# Substitutions in a minibinder against NatA

The target is the N-terminal acetyltransferase NatA.

Target sequence: MNIRCAKPEDLINMQHCNLLCLPENYQMKYYFYHGLSWPQLSYVAEDESGKIVGYVLAKMEEDSEDDPHGHITSLAVKRSHRRLGLAQKLMNQSSRAMVECFNAKYVSLHVRKSNRAALHLYANTLGFVIHETEPKYYADGEDAYAMRRDLASFAKSDTNKSS

Starting binder sequence: SLSPEQLARIIAILREFWAKFSSLHRQVVAVRRKMRKGVTEEVRREAEEVKRKIRELMKEVEKQMEVYKNISPLGFQLLKFMKELLEDLIKRL

In silico complex, binder last:
């Protein structure tokens, strides 16, 4: 299993059949937008044959008066490859790049209040905390939690017992 | 359908566009930050120079769209996305 930065050809290989068969143009455009605007921040997980089994799409928030920070737009791992720590690895790689390339102080994301599995992953495994509730954030009227993760620890390697 | 050579050319176009767009995006962000501090004559000149570069890249993309119009639906659609991204980018200035 290999984690690497996303490349332009990943967009073609992942989306080729879906682009031609399904109307996913909107999602494809956002994949390009993130990869082209912040090429350092998006990562893929590959299996032994080079097949993509997971990814993270991330950006820096450009129009905020707050400290520099990133945003996770999409995080996905194929069902067959879940529970292998890939989501954490992808998020850690993206978050480290946010600190190293953009001096990010935190990263944010939104999640449905009803999505208990995702909330558990973000809060208990990935170290996000709920920052606020955004009412009627989703098109069907569901609220979102806006969650943040402090990135101060990414200034040093996570493999050391103590610095 | 595309030959391996034609597919390689589409990938090369994407890689070149990837580098150029990333650079232009950073330039747009930098100019926008200066505009928030005050729109001087120097900032206006920088904005027009960045717009000029974006328009040049749009012309290159449009030329490639004509080449692939009847050759590859995938190639044409990808080039169309590139053009749309450039249109969105120039509107920010």
């Amino acid at each position: 299993m290999n984690i690497r930065c996303a490349k332009p050809e990943d967009l073609i290989n992942m989306q080729h059949c879906n682009l031609l068969c399904l109307p996913e143009n909107y999602q494809m455009k956002y994949y390009f937008y993130h990869g082209l605007s912040w090429p350092q921040l998006s990562y893929v997980a590959e299996d032994e044959s080079g097949k993509i089994v997971g990814y993270v799409l991330a950006k820096m928030e450009e129009d905020s008066e707050d400290d520099p920070h990133g945003h996770i737009t999409s995080l996905a791992v194929k069902r067959s490859h879940r529970r292998l720590g890939l989501a954490q690895k992808l998020m850690n790689q993206s978050s480290r790049a946010m600190v190293e390339c953009f001096n990010a102080k935190y990263v944010s994301l939104h999640v449905r209040k009803s999505n208990r599995a995702a909330l558990h992953l973000y809060a208990n495994t990935l170290g996000f905390v709920i920052h606020e509730t955004e009412p009627k954030y989703y098109a069907d009227g569901e609220d979102a939690y806006a969650m943040r993760r402090d990135l101060a620890s990414f200034a040093k390697s996570d493999t050391n017992k103590s610095s | 359908s595309l030959s391996p050579e034609q597919l390689a050319r589409i990938i090369a176009i994407l890689r070149e566009f990837w580098a150029k767009f990333s650079s232009l995006h950073r330039q747009v962000v930098a100019v926008r930050r200066k505009m928030r501090k005050g729109v001087t004559e120097e900032v206006r000149r920088e904005a027009e120079e960045v717009k000029r570069k974006i328009r040049e890249l749009m012309k290159e993309v449009e030329k490639q769209m004509e080449v692939y119009k009847n050759i590859s639906p995938l190639g044409f659609q990808l080039l169309k996305f590139m053009k749309e991204l450039l249109e969105d980018l120039i509107k920010r200035l």

All structures and outcomes here are computed predictions, and real binding may differ.

1. Binder L85, in helix 3, rests against target K29, F32 and Y33, so what follows when L85F gives it an aromatic ring? Computed binding goes up sharply, and this candidate becomes the template, the design on which further substitutions are made. F85 meets target Y33, L36 and S37, while binder S22 gains a backbone hydrogen bond with target L36. The broad ring probably covers this largely hydrophobic patch better than leucine does.

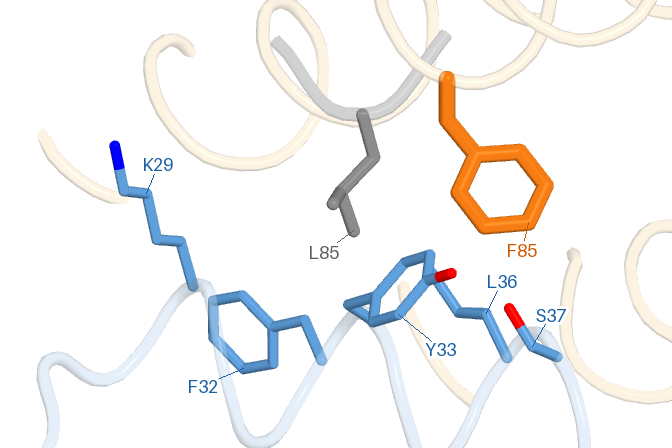
L85F with target K29, F32, Y33, L36 and S37, showing the old side chain in gray, the new one in orange and target residues in blue. Each close-up shows one of several predicted models, with close polar atoms joined by dashes; the description keeps to bonds found in a majority of the models.

2. Binder R26 touches target F102, binder F81 lies against target K29, F32 and Y33, and binder R92 forms a salt bridge with target E62. How does R26A/F81Y/R92L fare? It is expected to reduce affinity greatly, and the template stays. The binder cannot be placed reliably, so there are no new contacts to read. Removing a salt bridge or burying a hydroxyl could be costly, but the substitutions cannot be judged separately here.

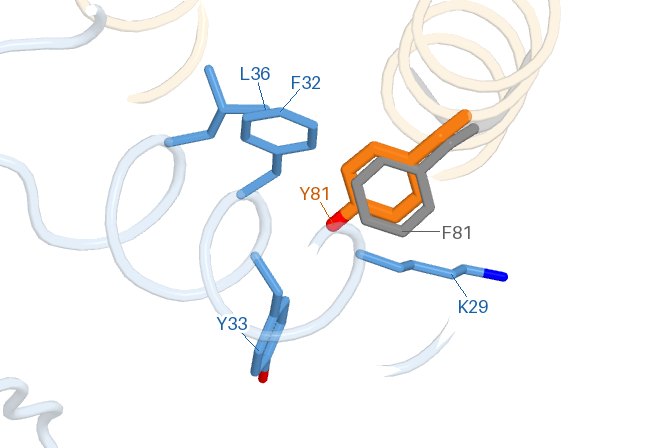
F81Y beside target K29, F32, Y33 and L36.

3. What does G75F do at a helix 3 position that has no consistent contact with the target? Computed binding goes down steeply, so the template keeps glycine. F75 finds no lasting partner either, but other contacts rearrange: binder L14 leaves target P8 and F32 for I12, and binder L78 picks up target I12 and M28. In this template, the added bulk may disturb the surrounding packing.

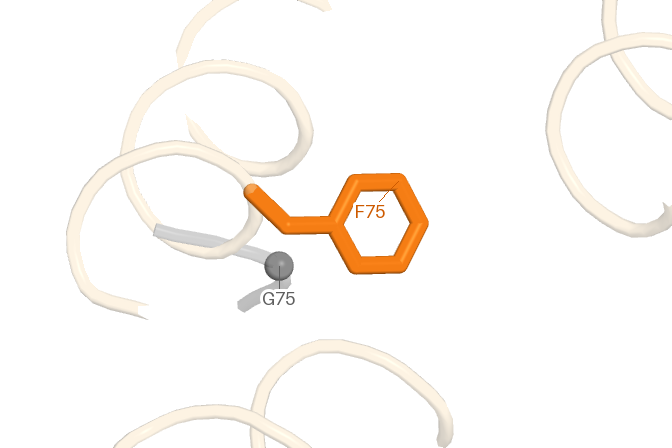
G75F, with no target residue near enough to be drawn.

4. Binder F85 sits against target Y33, L36 and S37. What happens when F85M exchanges its ring for a flexible chain? A large loss of affinity is predicted, and F85 stays. Methionine still reaches target Y33 and L36 but misses S37, and the salt bridge from binder R36 to target D63 disappears. Since leucine also trails phenylalanine, the site seems to value a flat ring beyond simple hydrophobicity.

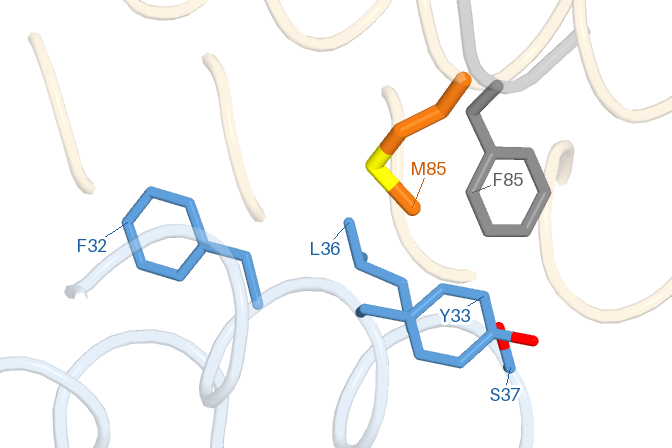
F85M among target F32, Y33, L36 and S37.

5. How does the opposite exchange, M82F, play out one helical turn away, where binder M82 touches target L36? Computed binding falls far below that of the template, which keeps M82. F82 also touches target L36, and binder E84 even gains a salt bridge with target K29. The contacts do not explain the drop, although a rigid ring might fit poorly where methionine can bend.

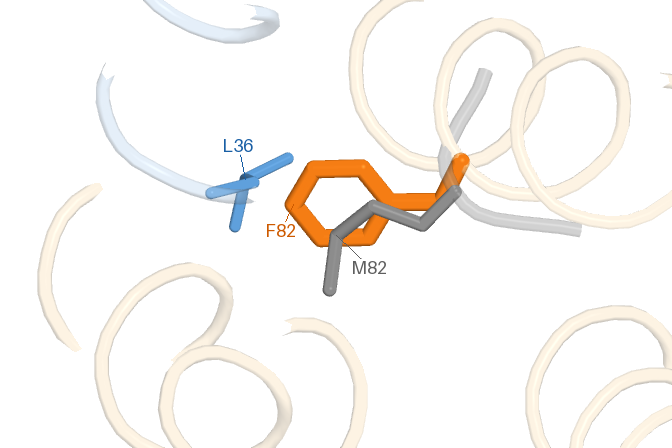
M82F next to target L36.

6. Binder W18, in helix 1, spreads across target P8, L11, G35, L36 and P39. What comes of trimming it to a methyl group with W18A? The substitution is expected to enhance affinity, and this candidate becomes the template. A18 only grazes target P8 and L36, but the binder shifts position, bringing its L74 against target I12 and M28. Tryptophan may have been propping the helices away from a better fit, despite touching so much of the target.

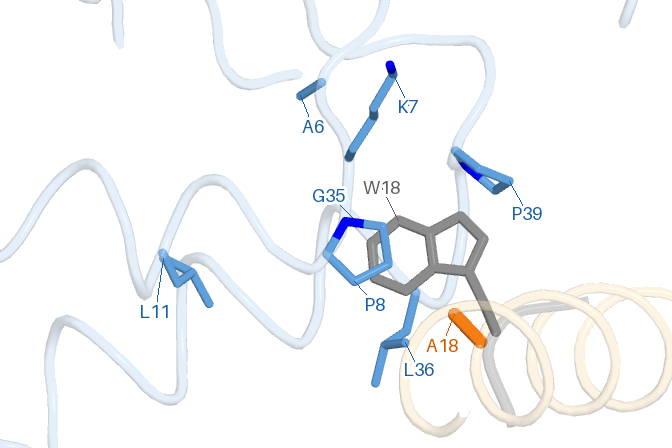
W18A with target A6, K7, P8, L11, G35, L36 and P39.

7. Binder L14 now leans on target I12, so what is the effect of placing proline in helix 1 through L14P? Computed binding is about the same, and the template keeps leucine. P14 has no consistent target contact, and binder R15 is no longer close to the similarly charged target K7. Proline usually strains a helix, but relief of that repulsion might offset the cost.

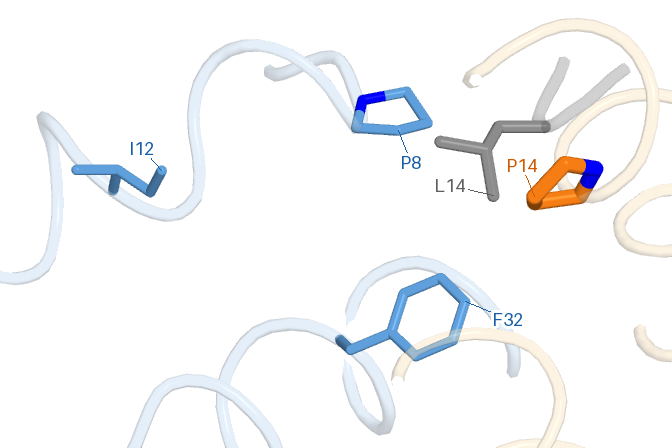
L14P near target P8, I12 and F32.

8. Binder R26 only brushes target Q40 in this template. What changes when R26S shortens it and removes its charge? Predicted affinity hardly moves, and the substitution is not carried forward. Serine makes no regular contact with the target, which suggests that the arginine's light touch contributes little.

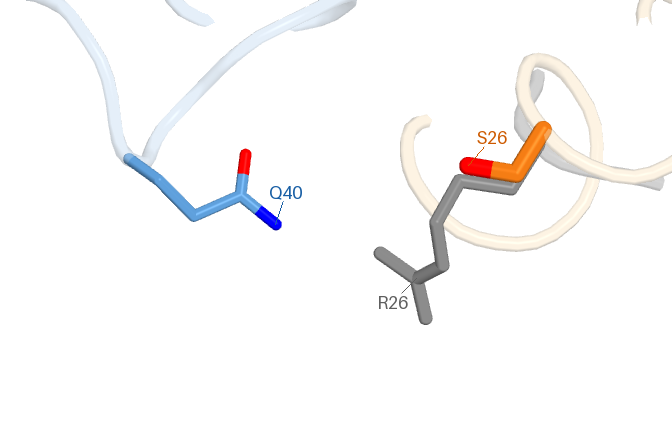
R26S alongside target Q40.

9. Binder A18 skims target P8 and L36, binder M82 meets target F32 and L36, and binder F85 covers target K29, F32, Y33 and L36. What if A18I/M82F/F85W enlarges all three? Computed binding goes down heavily, leaving the template as it is. No dependable arrangement of the complex emerges. Crowding around target L36 is plausible, and M82F is unfavorable by itself in an earlier template, but this candidate does not isolate any one cause.

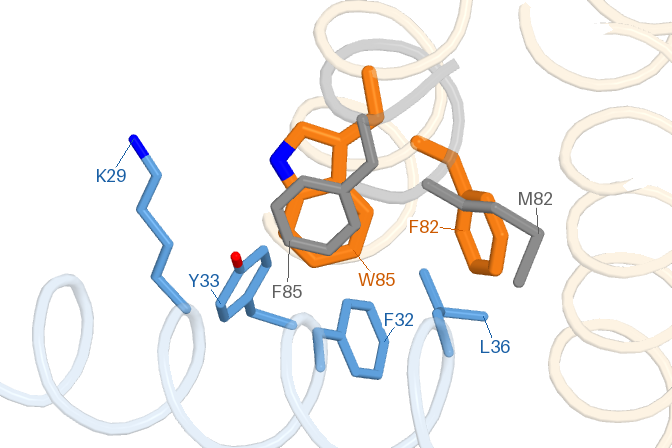
F85W and M82F with target K29, F32, Y33 and L36.

10. Binder Q64, in helix 2, and G75 have no regular target partners, while binder F81 lies on target N25, M28, K29 and F32. Where does Q64E/G75F/F81W lead? Computed binding goes up, and all three substitutions enter the template. W81 meets the same target residues with a larger ring, F75 just reaches target I12, and E64 stays out of contact. Binder L14 gains target P8, E9 and F32, although binder H25 loses its hydrogen bonds to target S37 and E62. Broader coverage by tryptophan is a reasonable guess, but no single substitution can take the credit. The earlier penalty for G75F apparently depends on context or is outweighed here.

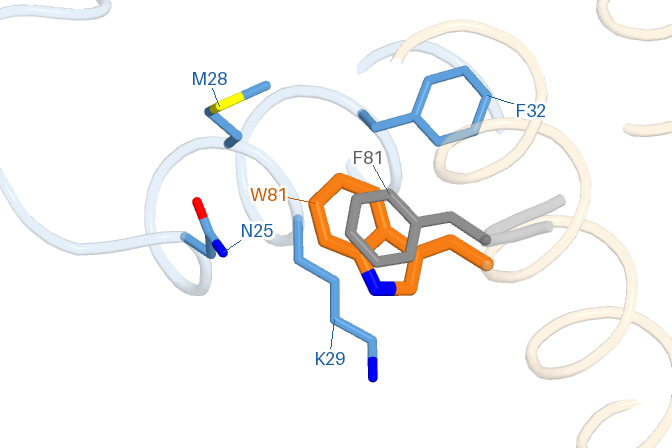
F81W against target N25, M28, K29 and F32.

11. With binder A18 still in light contact with target P8 and L36, what does A18P bring? It is expected to reduce affinity, so alanine remains. P18 settles against target L36, but binder L14 loses target F32, binder R15 stops packing against target E9, and binder L78 loses target L11. Proline lacks the backbone NH used in helical hydrogen bonding, and it may distort helix 1 here enough to loosen those contacts.

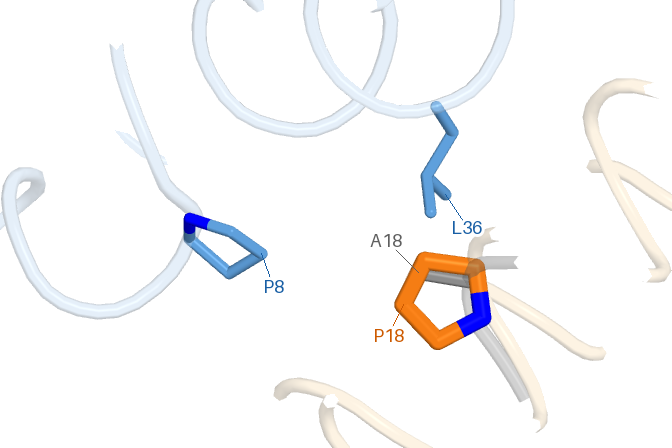
A18P beside target P8 and L36.

12. Binder R36 lies against target D63 and forms a salt bridge with it. How does the shorter, mostly neutral side chain of R36H compare? Computed binding holds roughly level, and the template retains R36. Histidine makes only glancing contact with target D63, while binder H25 gains a hydrogen bond to target E62 and binder F75 closes onto target I12. Either these contacts compensate or the bridge is worth little.

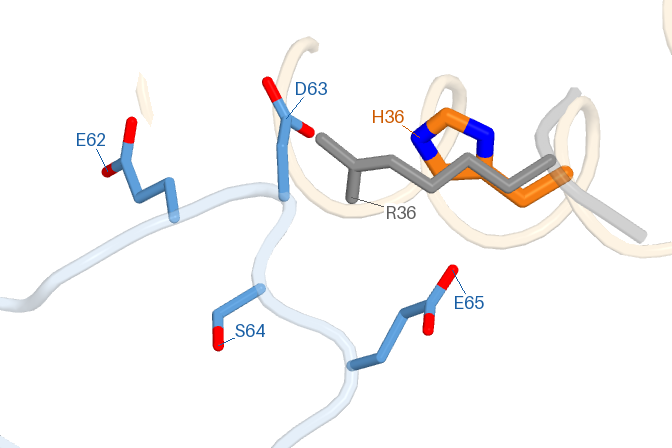
R36H with target E62, D63, S64 and E65.

13. Binder R92 also pairs with target D63, so what results from R92K, which keeps the positive charge? No appreciable change in affinity is expected, and R92 stays. Lysine only brushes target Y33 and D63, and the bridge from binder R36 to target D63 is lost too. Charge pairs on this loop probably add little, perhaps because water competes for them.

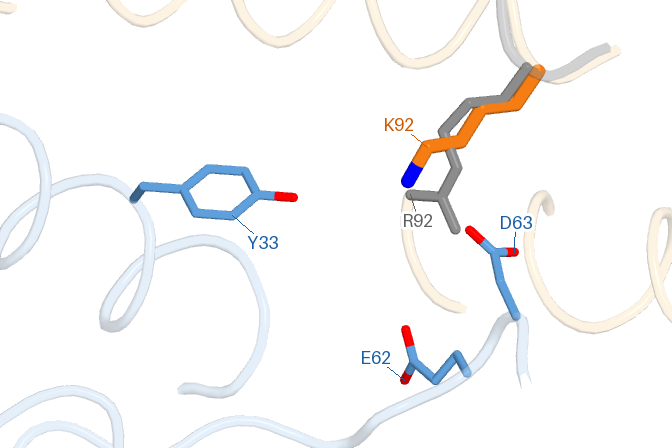
R92K near target Y33, E62 and D63.

14. Binder A18 grazes target P8 and L36, binder V29 touches target E62, and binder L78 nestles among target L11, I12 and F32. What is the effect of A18D/V29K/L78M? Computed binding goes down by a wide margin, and the template is unchanged. The new lysine and methionine keep their predecessors' partners, while D18 presses on target P8 and L36, close to the negatively charged target E9. Charge repulsion and the cost of placing a carboxylate against nonpolar groups are likely contributors, though the other substitutions may share the blame.

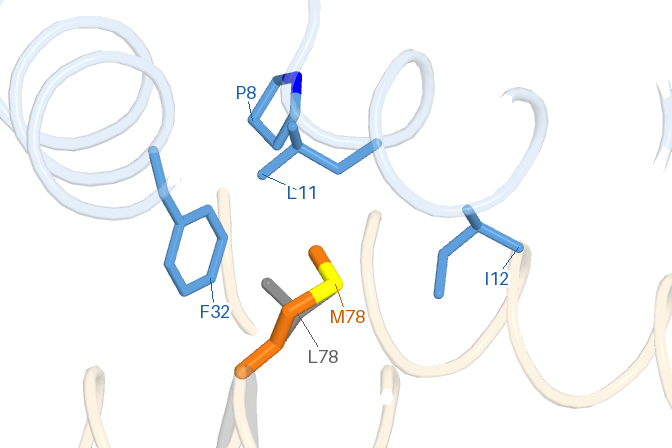
L78M among target P8, L11, I12 and F32.

15. Binder H25 rests on target S37 and W38. What difference does the larger ring of H25Y make? Predicted affinity is much the same, so histidine is kept. Tyrosine preserves those contacts and adds a hydrogen bond to target E62, while binder F75 settles on target I12. Either ring appears to suit the site, and the new bond may merely replace one made with water.

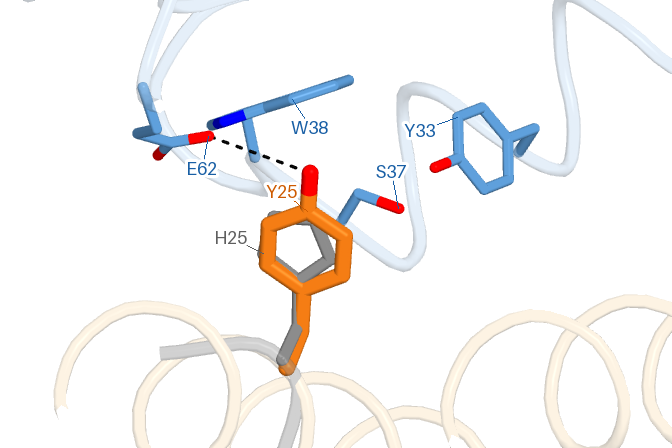
H25Y with target Y33, S37, W38 and E62.

16. Binder R32 forms a salt bridge with target D63, so what happens when R32A takes away its charge and reach? Computed binding is essentially unchanged, and the template keeps R32. Alanine has no lasting contact with the target. This bridge seems dispensable, possibly because binder R36 and R92 remain available to the same aspartate.

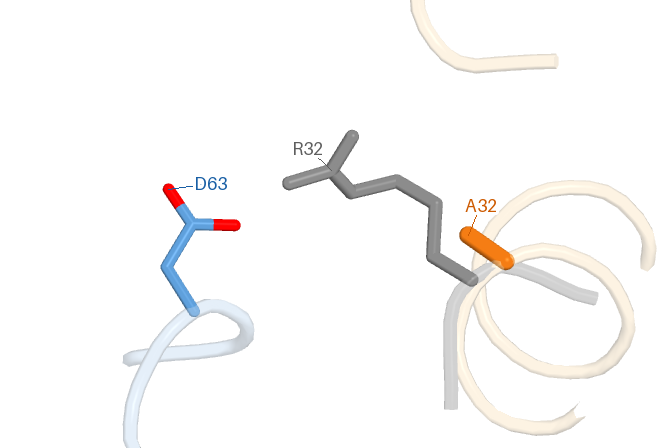
R32A next to target D63.

The best design overall is candidate 10, which carries W18A/Q64E/G75F/F81W/L85F and has far better computed binding than the starting binder.

Final binder sequence: SLSPEQLARIIAILREFAAKFSSLHRQVVAVRRKMRKGVTEEVRREAEEVKRKIRELMKEVEKEMEVYKNISPLFFQLLKWMKEFLEDLIKRL

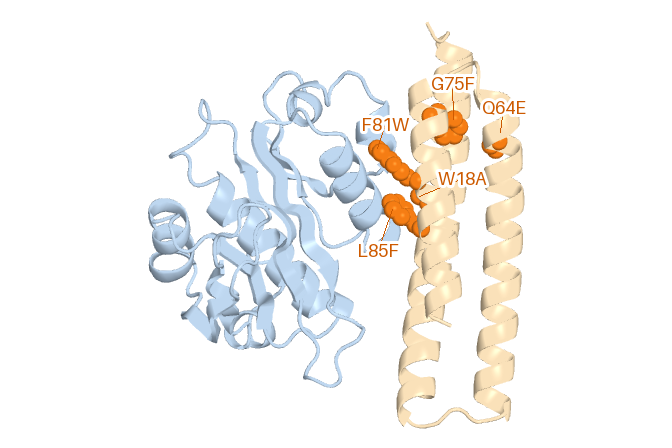
The whole final complex, with the target in pale blue, the binder in pale orange and the side chains that differ from the start as orange spheres.

The predictions favor a hydrophobic face on binder helix 3, laid across target M28, K29, F32, Y33 and L36. Binder position 85 does much better with phenylalanine than with leucine or methionine, whereas position 82 prefers methionine to phenylalanine. Tryptophan suits position 81, although its support comes only from a combined change. Binder L78 and L14 extend the nonpolar contact toward target P8, L11 and I12.

On binder helix 1, the predictions favor a small, helix-friendly alanine at position 18 over tryptophan or proline, and they accept histidine or tyrosine at position 25. Binder R32, R36 and R92 complement the target's acidic loop around D63, but each can be replaced singly at little computed cost. The predictions argue against adding bulk at binder positions 18, 82 and 85 together and, less certainly, against a negative charge near target E9. Phenylalanine at binder position 75 calls for care, since its computed outcome varies with the substitutions that accompany it.